Client: A tryptophan stands out in one loop of the site I want to bind, on dihydrofolate reductase from Betaproteobacteria.

The target sequence is MSENNVIGIDNSLPWHLSGDLKRFKAITTGHQIVMGRKTYESIGKPLPNRVNFVLTRNSDLKIDGVHVISSLNDISDSDKKTFIIGGGEIYSQLIDSCDELLVTKIHREIHGDAFFPMIDASVWSLVDQSEKLNENDIEFSYLTYRKI

My starting minibinder is LPEVIKRETYTTTAENQNGEEQTFTLRVDRLDDGTLFFEVRNENGNSSSFEMEDDEDSILLALLLIHLRYSGLVFIILR

Here is the predicted structure of the unmutated complex.
């Protein structure tokens, strides 16, 4: 039954959208960003022009230019927005504490599939959707979800 | 045609939502017109490329995007 039950499980192709990076830069500059330790280690330096937080359970971790925290409650109230930028190790932990999701939906056909993360429609309402955009033959849209 | 004045290569290992790891290479070409040309390549030899202005955070953003794309995560606003 392998030919019937095995659909392409490795749909990871390298692709990239310069518009998505420019959008991320524009929305996060001047604000606060929160990332997991693995995500921080992937870039190795704090992103300039932003307040950088690293969420970890390791209370002994110290990083120059970064606020190391063990809970979102350690972030003081501010006029600045706080963006949870991942990675996967903190996503499921923190999504319930958030009030908006900014999603880039990629309309890529791999056997008719689109890459779109599962978002629980009983919790999240789609409140904005950009027009379809195209870059390097990849169709995509920017979606905004808000908690019901 | 803009000329490459410097080339750097970075490697990074990303993890998806299933805990699977993959190593990516990021090639960065600094061009004499003030732009960066990026090429991201996975372990299977598939690649994509793009350009950004040569700002102080452009390379860091490109590395971050590899991890976010591979993990399938979205940007999330906390209030």
């Amino acid at each position: 039954m392998s030919e019937n039950n095995v659909i392409g499980i490795d749909n990871s192709l390298p692709w990239h959208l310069s518009g998505d990076l420019k959008r991320f830069k524009a929305i996060t500059t001047g604000h606060q960003i929160v990332m997991g330790r693995k995500t921080y280690e992937s870039i190795g330096k704090p992103l300039p022009n932003r307040v950088n937080f690293v969420l970890t359970r390791n209370s002994d971790l110290k990083i120059d230019g970064v606020h190391v925290i063990s809970s979102l409650n350690d972030i003081s109230d501010s006029d600045k927005k706080t963006f949870i930028i991942g990675g996967g190790e903190i996503y499921s932990q923190l999504i319930d504490s958030c009030d908006e999701l900014l999603v880039t939906k990629i309309h890529r056909e791999i056997h008719g599939d689109a890459f779109f993360p599962m978002i629980d429609a009983s919790v999240w309402s789609l409140v904005d959707q950009s027009e379809k955009l195209n870059e390097n033959d990849i169709e995509f849209s920017y979606l905004t979800y808000r908690k019901i | 045609l803009p000329e490459v004045i410097k080339r750097e290569t970075y490697t990074t290992t990303a993890e998806n939502q299933n805990g699977e790891e993959q190593t990516f290479t990021l090639r960065v070409d600094r061009l004499d017109d003030g732009t960066l040309f990026f090429e991201v390549r996975n372990e299977n030899g598939n690649s994509s490329s793009f350009e950004m202005e040569d700002d102080e955070d452009s390379i860091l953003l490109a590395l971050l995007l590899i991890h976010l794309r591979y993990s399938g995560l979205v940007f999330i606003i906390l209030r």

Consultant: That is W15. Names like that will mean target residues, and "position" will mean the binder. The binder lays a helix near L21, F24 and K25, and pairs its last strand with target strands around I84 and L102. All structures and outcomes here come from a prediction model, and real binding may differ.

Client: In that strand, take F to Y at position 75 and I to V at position 76. The phenylalanine rests on F24, and the isoleucine on I84, Y91, C98 and L101. Would these swaps make the binder better?

Consultant: Probably not; it looks unchanged, so the start remains the running best. Tyrosine adds contact with L102, while the shorter valine loses Y91. Both keep their backbone hydrogen bonds, which may explain the tolerance.

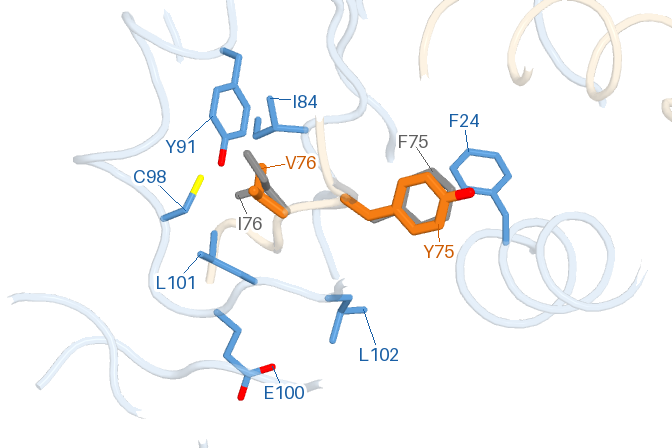
F to Y at position 75 and I to V at position 76 near F24, I84, Y91 and L102, with old side chains gray, new ones orange and target residues blue. Throughout, dashed lines are the polar contacts of just the one model drawn; the text counts only contacts that most of the models share.

Client: The helix aspartate at position 57 touches P48 and forms salt bridges with K25 and R50. State whether D to E at position 57 is favourable or unfavourable for binding.

Consultant: Neither; it looks neutral in the prediction and is not kept. Glutamate still touches K25 and P48 but bridges only to R50. Extra length seems to add little when aspartate already reaches both charges.

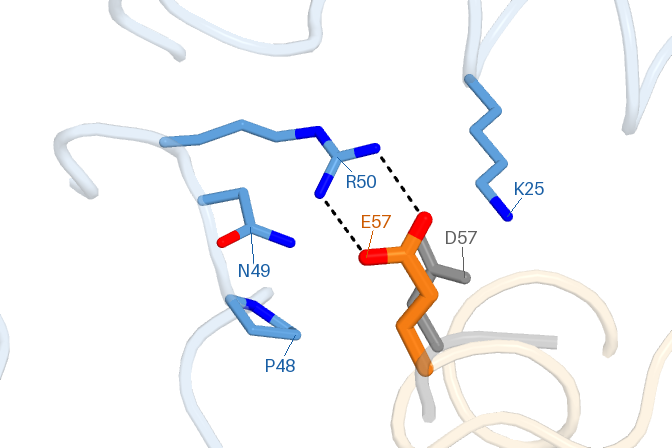
D to E at position 57, with K25, P48, N49 and R50.

Client: Do N to R at position 44 and E to S at position 51 compromise recognition of the target? The loop asparagine only grazes D10, and the strand glutamate S18.

Consultant: No, predicted recognition is unaffected, and the running best stays. Arginine settles against N11, while serine brushes S18 and K22. Both positions seem too peripheral to matter much.

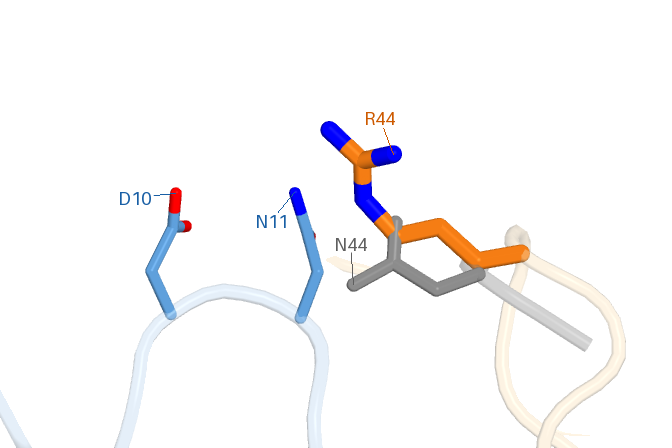
N to R at position 44, with D10 and N11.

Client: Would E to D at position 56 with D to R at position 57 improve the binder? Both old helix residues touch P48, and the aspartate has its bridges to K25 and R50.

Consultant: Probably not; it looks worse and is dropped. Position 56 loses contact, and the arginine keeps only P48. A positive charge plausibly suits K25 and R50 poorly, though either swap could contribute.

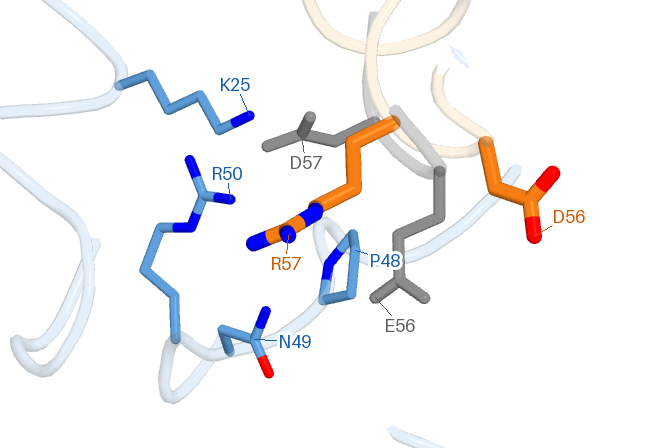
E to D at position 56 and D to R at position 57, with K25, P48, N49 and R50.

Client: Consider R to K at position 69 and I to M at position 76. The helix arginine lies against W15 and bridges to D20; the isoleucine touches I84, Y91, C98 and L101. Is the pair favourable or unfavourable?

Consultant: Favourable, by prediction, so this mutant becomes the running best. Lysine keeps W15 and D20 and adds L17. Methionine keeps the old neighbours and also reaches L94 and I95. Its long, flexible side chain may fill that hydrophobic pocket more fully, but the two swaps share the credit.

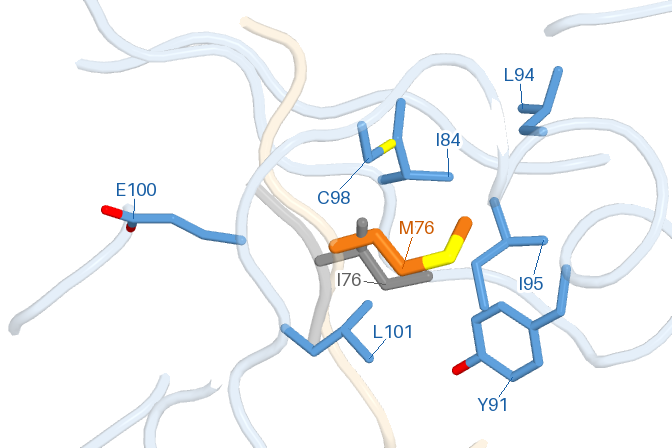
I to M at position 76, with I84, Y91, L94, I95, C98 and L101.

Client: Do S to N at position 58 and F to I at position 75 compromise recognition? The helix serine has no lasting contact, and the phenylalanine now touches F24 and I85.

Consultant: No, predicted recognition improves, and both swaps join the running best. Asparagine hydrogen-bonds to K25. Isoleucine keeps F24 and trades I85 for F83 and L102, and its branched shape generally suits a strand. Either could be responsible. Meanwhile, position 57 loses touch with K25.

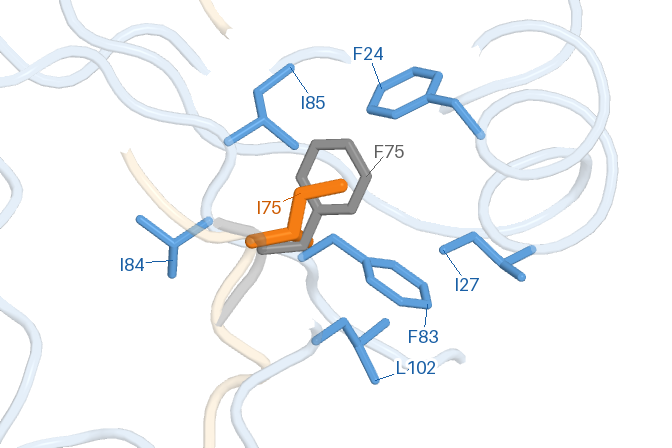
F to I at position 75, with F24, F83, I85 and L102.

Client: Would Q to A at position 17 with N to D at position 58 make it better? The loop glutamine makes no stable contact, and the asparagine has that bond to K25.

Consultant: Probably not; it looks worse, so neither is kept. Aspartate bridges to K25 and touches L21, and the alanine's backbone bonds with I9, D113 and A114. However, position 69 loses L17 and its bridge to D20. The fit appears to shift, perhaps costing more than the new bonds return.

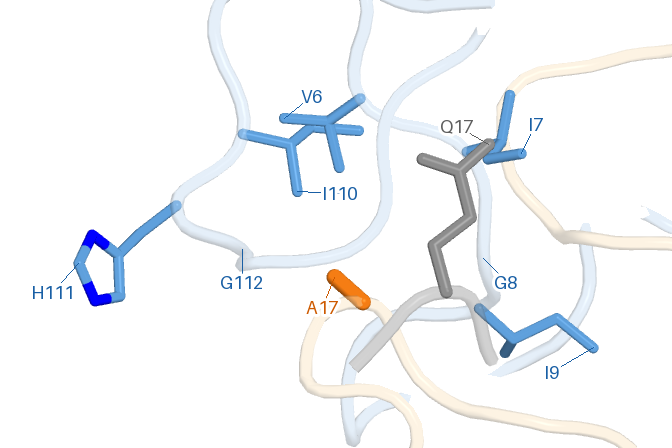
Q to A at position 17, with the old binder laid onto the new pose near I7, G8, I9 and G112.

Client: State whether Q to L at position 22 with N to R at position 46 is favourable. Both are strand positions; the glutamine is clear of the target, and the asparagine skims N11, S12 and L13.

Consultant: It looks neutral for predicted binding, and the running best stands. Leucine is also clear, and arginine only skims D10, N11 and L13. Neither seems to engage enough to matter.

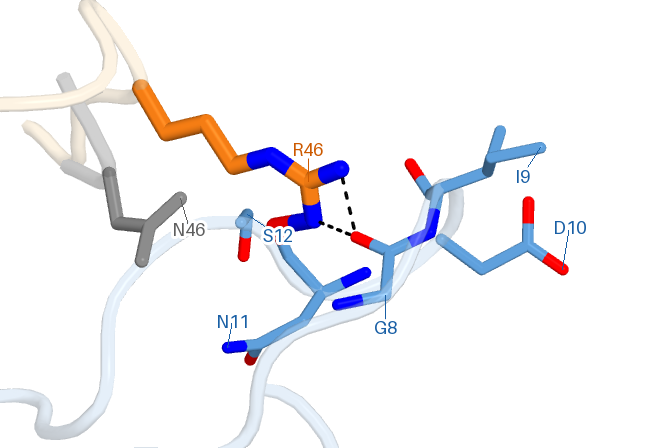
N to R at position 46, with D10, N11 and S12.

Client: In the running best, the aspartate at position 57 touches only P48. Does D to E at position 57 compromise recognition here?

Consultant: No, recognition is predicted to improve, making this the running best. Glutamate touches K25 and P48, bridges to K25 and R50, and hydrogen-bonds to N49. The same swap was neutral while aspartate reached those charges. With the bridges gone, one more methylene apparently restores them, so a swap's value depends on the design around it.

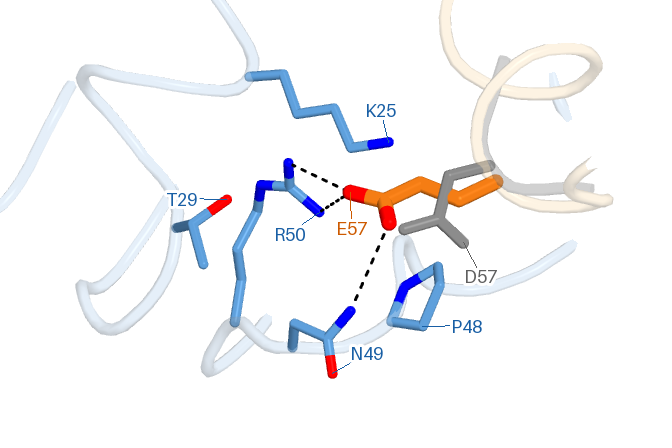
D to E at position 57, with K25, P48, N49 and R50.

Client: Would S to M at position 48 with L to R at position 78 help? In their strands, the serine touches L13 and hydrogen-bonds to N136, and the leucine rests on T82 and S97.

Consultant: Probably not; it looks unchanged and is set aside. Methionine gives up N136 but lies along L13, W15 and L17. Arginine retains the backbone pairing with T82, touches L72 and bonds to its backbone. Gains and losses may roughly cancel.

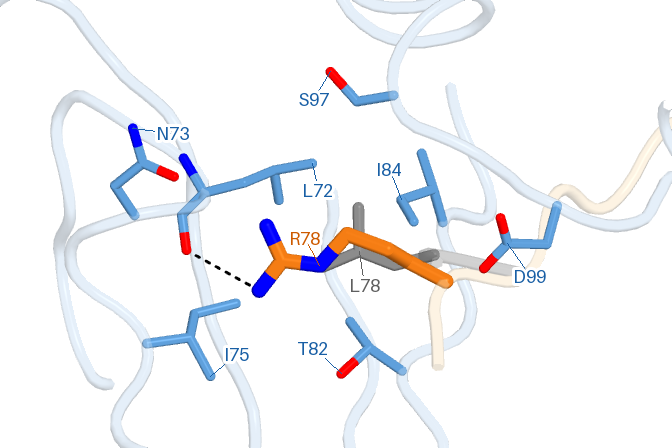
L to R at position 78, with L72, T82 and S97.

Client: Take T to N at position 12 and L to N at position 78. The strand threonine just brushes S42, and the leucine has T82 and S97. Favourable or unfavourable?

Consultant: Strongly unfavourable in the prediction, so the mutant is dropped. Position 12 still brushes S42, while position 78 keeps only its backbone pairing. Asparagine may be too short to pack as leucine and arginine do. It also generally favours strands less than threonine, so position 12 could share the blame.

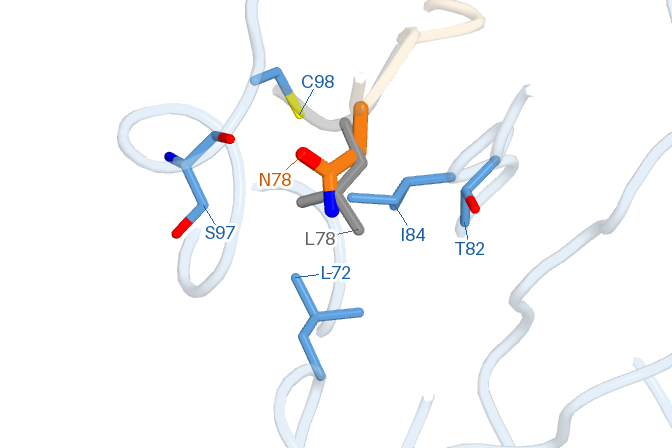
L to N at position 78, with L72, T82, I84 and S97.

Client: Does I to L at position 77 compromise recognition? That strand isoleucine touches F83, E100 and L102, with backbone bonds to D99 and E100.

Consultant: No, recognition is expected to be unaffected, and isoleucine stays. Leucine exchanges L102 for K81 and keeps the backbone bonds. Either aliphatic shape seems adequate.

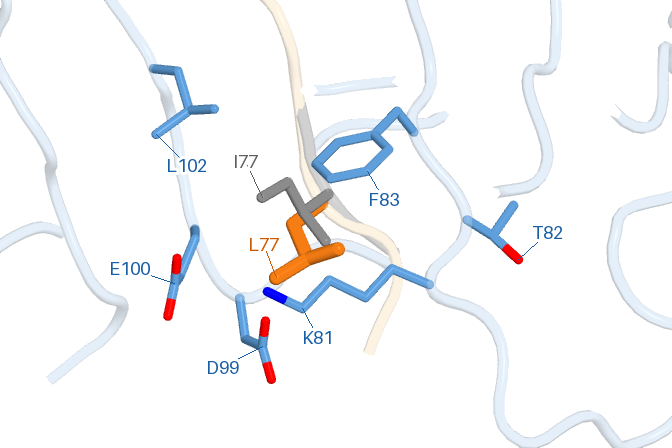
I to L at position 77, with K81, F83, E100 and L102.

Client: Would F to L at position 24 with E to H at position 51 be better? This strand phenylalanine lies against W15, and the glutamate grazes S18.

Consultant: Probably not; it looks worse and is not kept. Leucine touches I9 instead of W15, histidine makes no lasting contact, and position 66 also loses W15. Weaker packing around the tryptophan is a plausible cause, though the swaps are not separated.

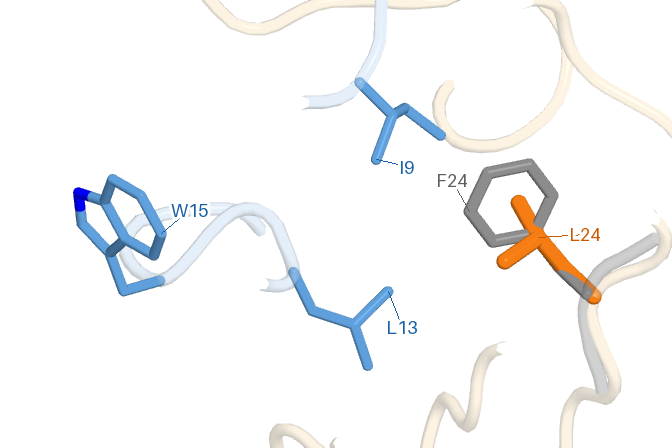
F to L at position 24, with I9, L13 and W15.

Client: State whether S to A at position 47 with L to F at position 60 is favourable. The strand serine skims L13, and the helix leucine sits against K45 and L47.

Consultant: Unfavourable for predicted binding, so the running best stays. Alanine remains marginal, near S12 and L13, while phenylalanine keeps K45 but loses L47. The rigid ring may fit that loop less well, although the alanine cannot be cleared.

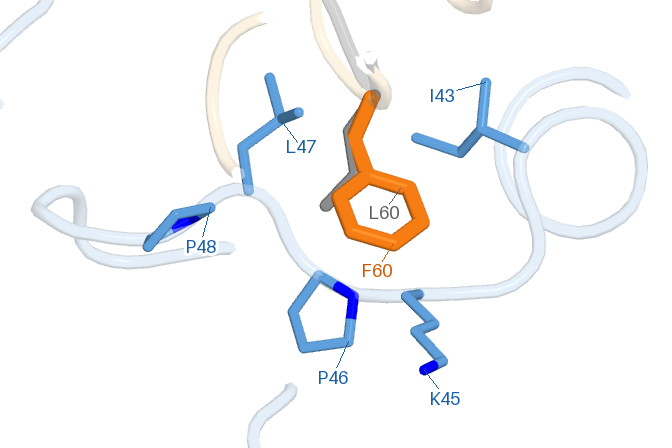
L to F at position 60, with K45, P46 and L47.

Client: Do E to D at position 57 and M to R at position 76 compromise recognition? The glutamate engages K25, P48, N49 and R50, and the methionine occupies the pocket between I84 and I95.

Consultant: Yes, predicted recognition is severely compromised, and both are dropped. Aspartate keeps only P48. Arginine retains its backbone pairing but loses side-chain contact with I84 and L94. Aspartate alone already fared worse than glutamate in this design, and a charge in a hydrophobic pocket probably adds to the cost.

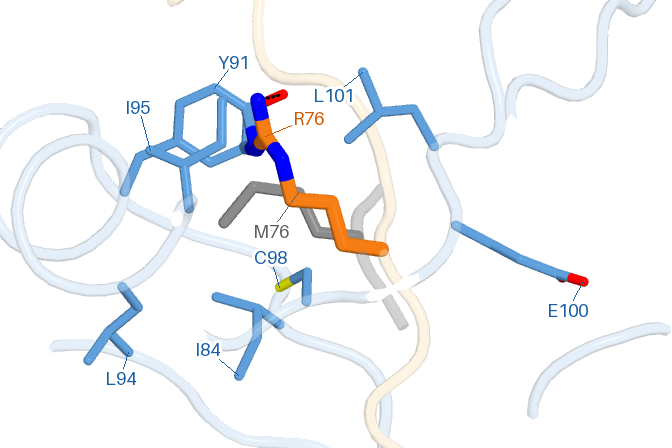
M to R at position 76, with I84, Y91, L94, I95 and L101.

Client: Would E to D at position 57 with L to S at position 78 make it better? The glutamate has those same partners, and the leucine rests on T82 and S97.

Consultant: Probably not; it looks worse and is discarded. Aspartate holds P48 and R50 but misses K25 and N49. Serine keeps only the backbone pairing, as asparagine did. Lost packing may contribute, but the aspartate could account for the decline itself.

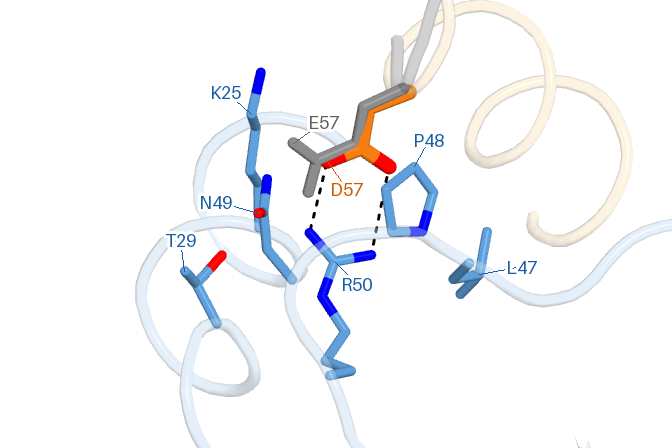
E to D at position 57, with K25, P48, N49 and R50.

Client: Which design is best overall, and what does this target want?

Consultant: The best carries D to E at position 57, S to N at position 58, R to K at position 69, F to I at position 75 and I to M at position 76. It is predicted to be far better than the start, with a confidently modelled interface.

Its sequence is LPEVIKRETYTTTAENQNGEEQTFTLRVDRLDDGTLFFEVRNENGNSSSFEMEDDEENILLALLLIHLKYSGLVIMILR

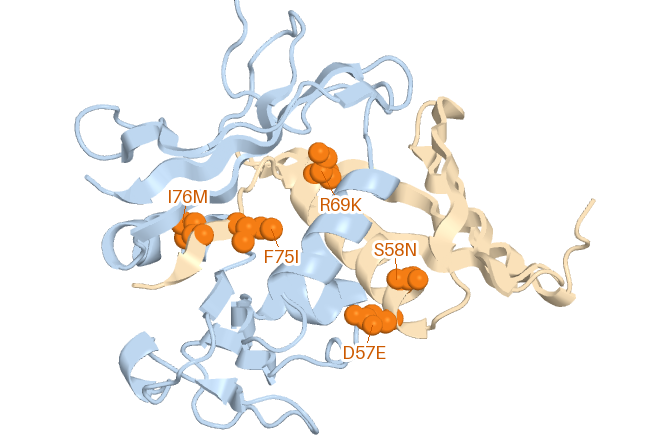
The whole final complex, with the target pale blue, the binder pale orange and side chains that differ from the start as orange spheres.

Consultant: The predictions favor a strand at positions 75 to 78 that pairs with the target's backbone. It does best with isoleucine at 75, methionine at 76 reaching L94 and I95, isoleucine or leucine at 77, and a side chain at 78 big enough to pack.

In the helix, they favor glutamate at position 57 for K25 and R50, asparagine at 58 for K25, and lysine at 69 for W15 and D20. Leucines at positions 60, 61, 64 and 65 cover L21, F24 and L47, and phenylalanine at position 24 meets W15.

Most of these preferences come from paired swaps, so they are tentative. The predictions argue against positive charge at positions 57 or 76, short polar residues at 78, a ring at 60, and new edge contacts that come at the expense of W15 or D20.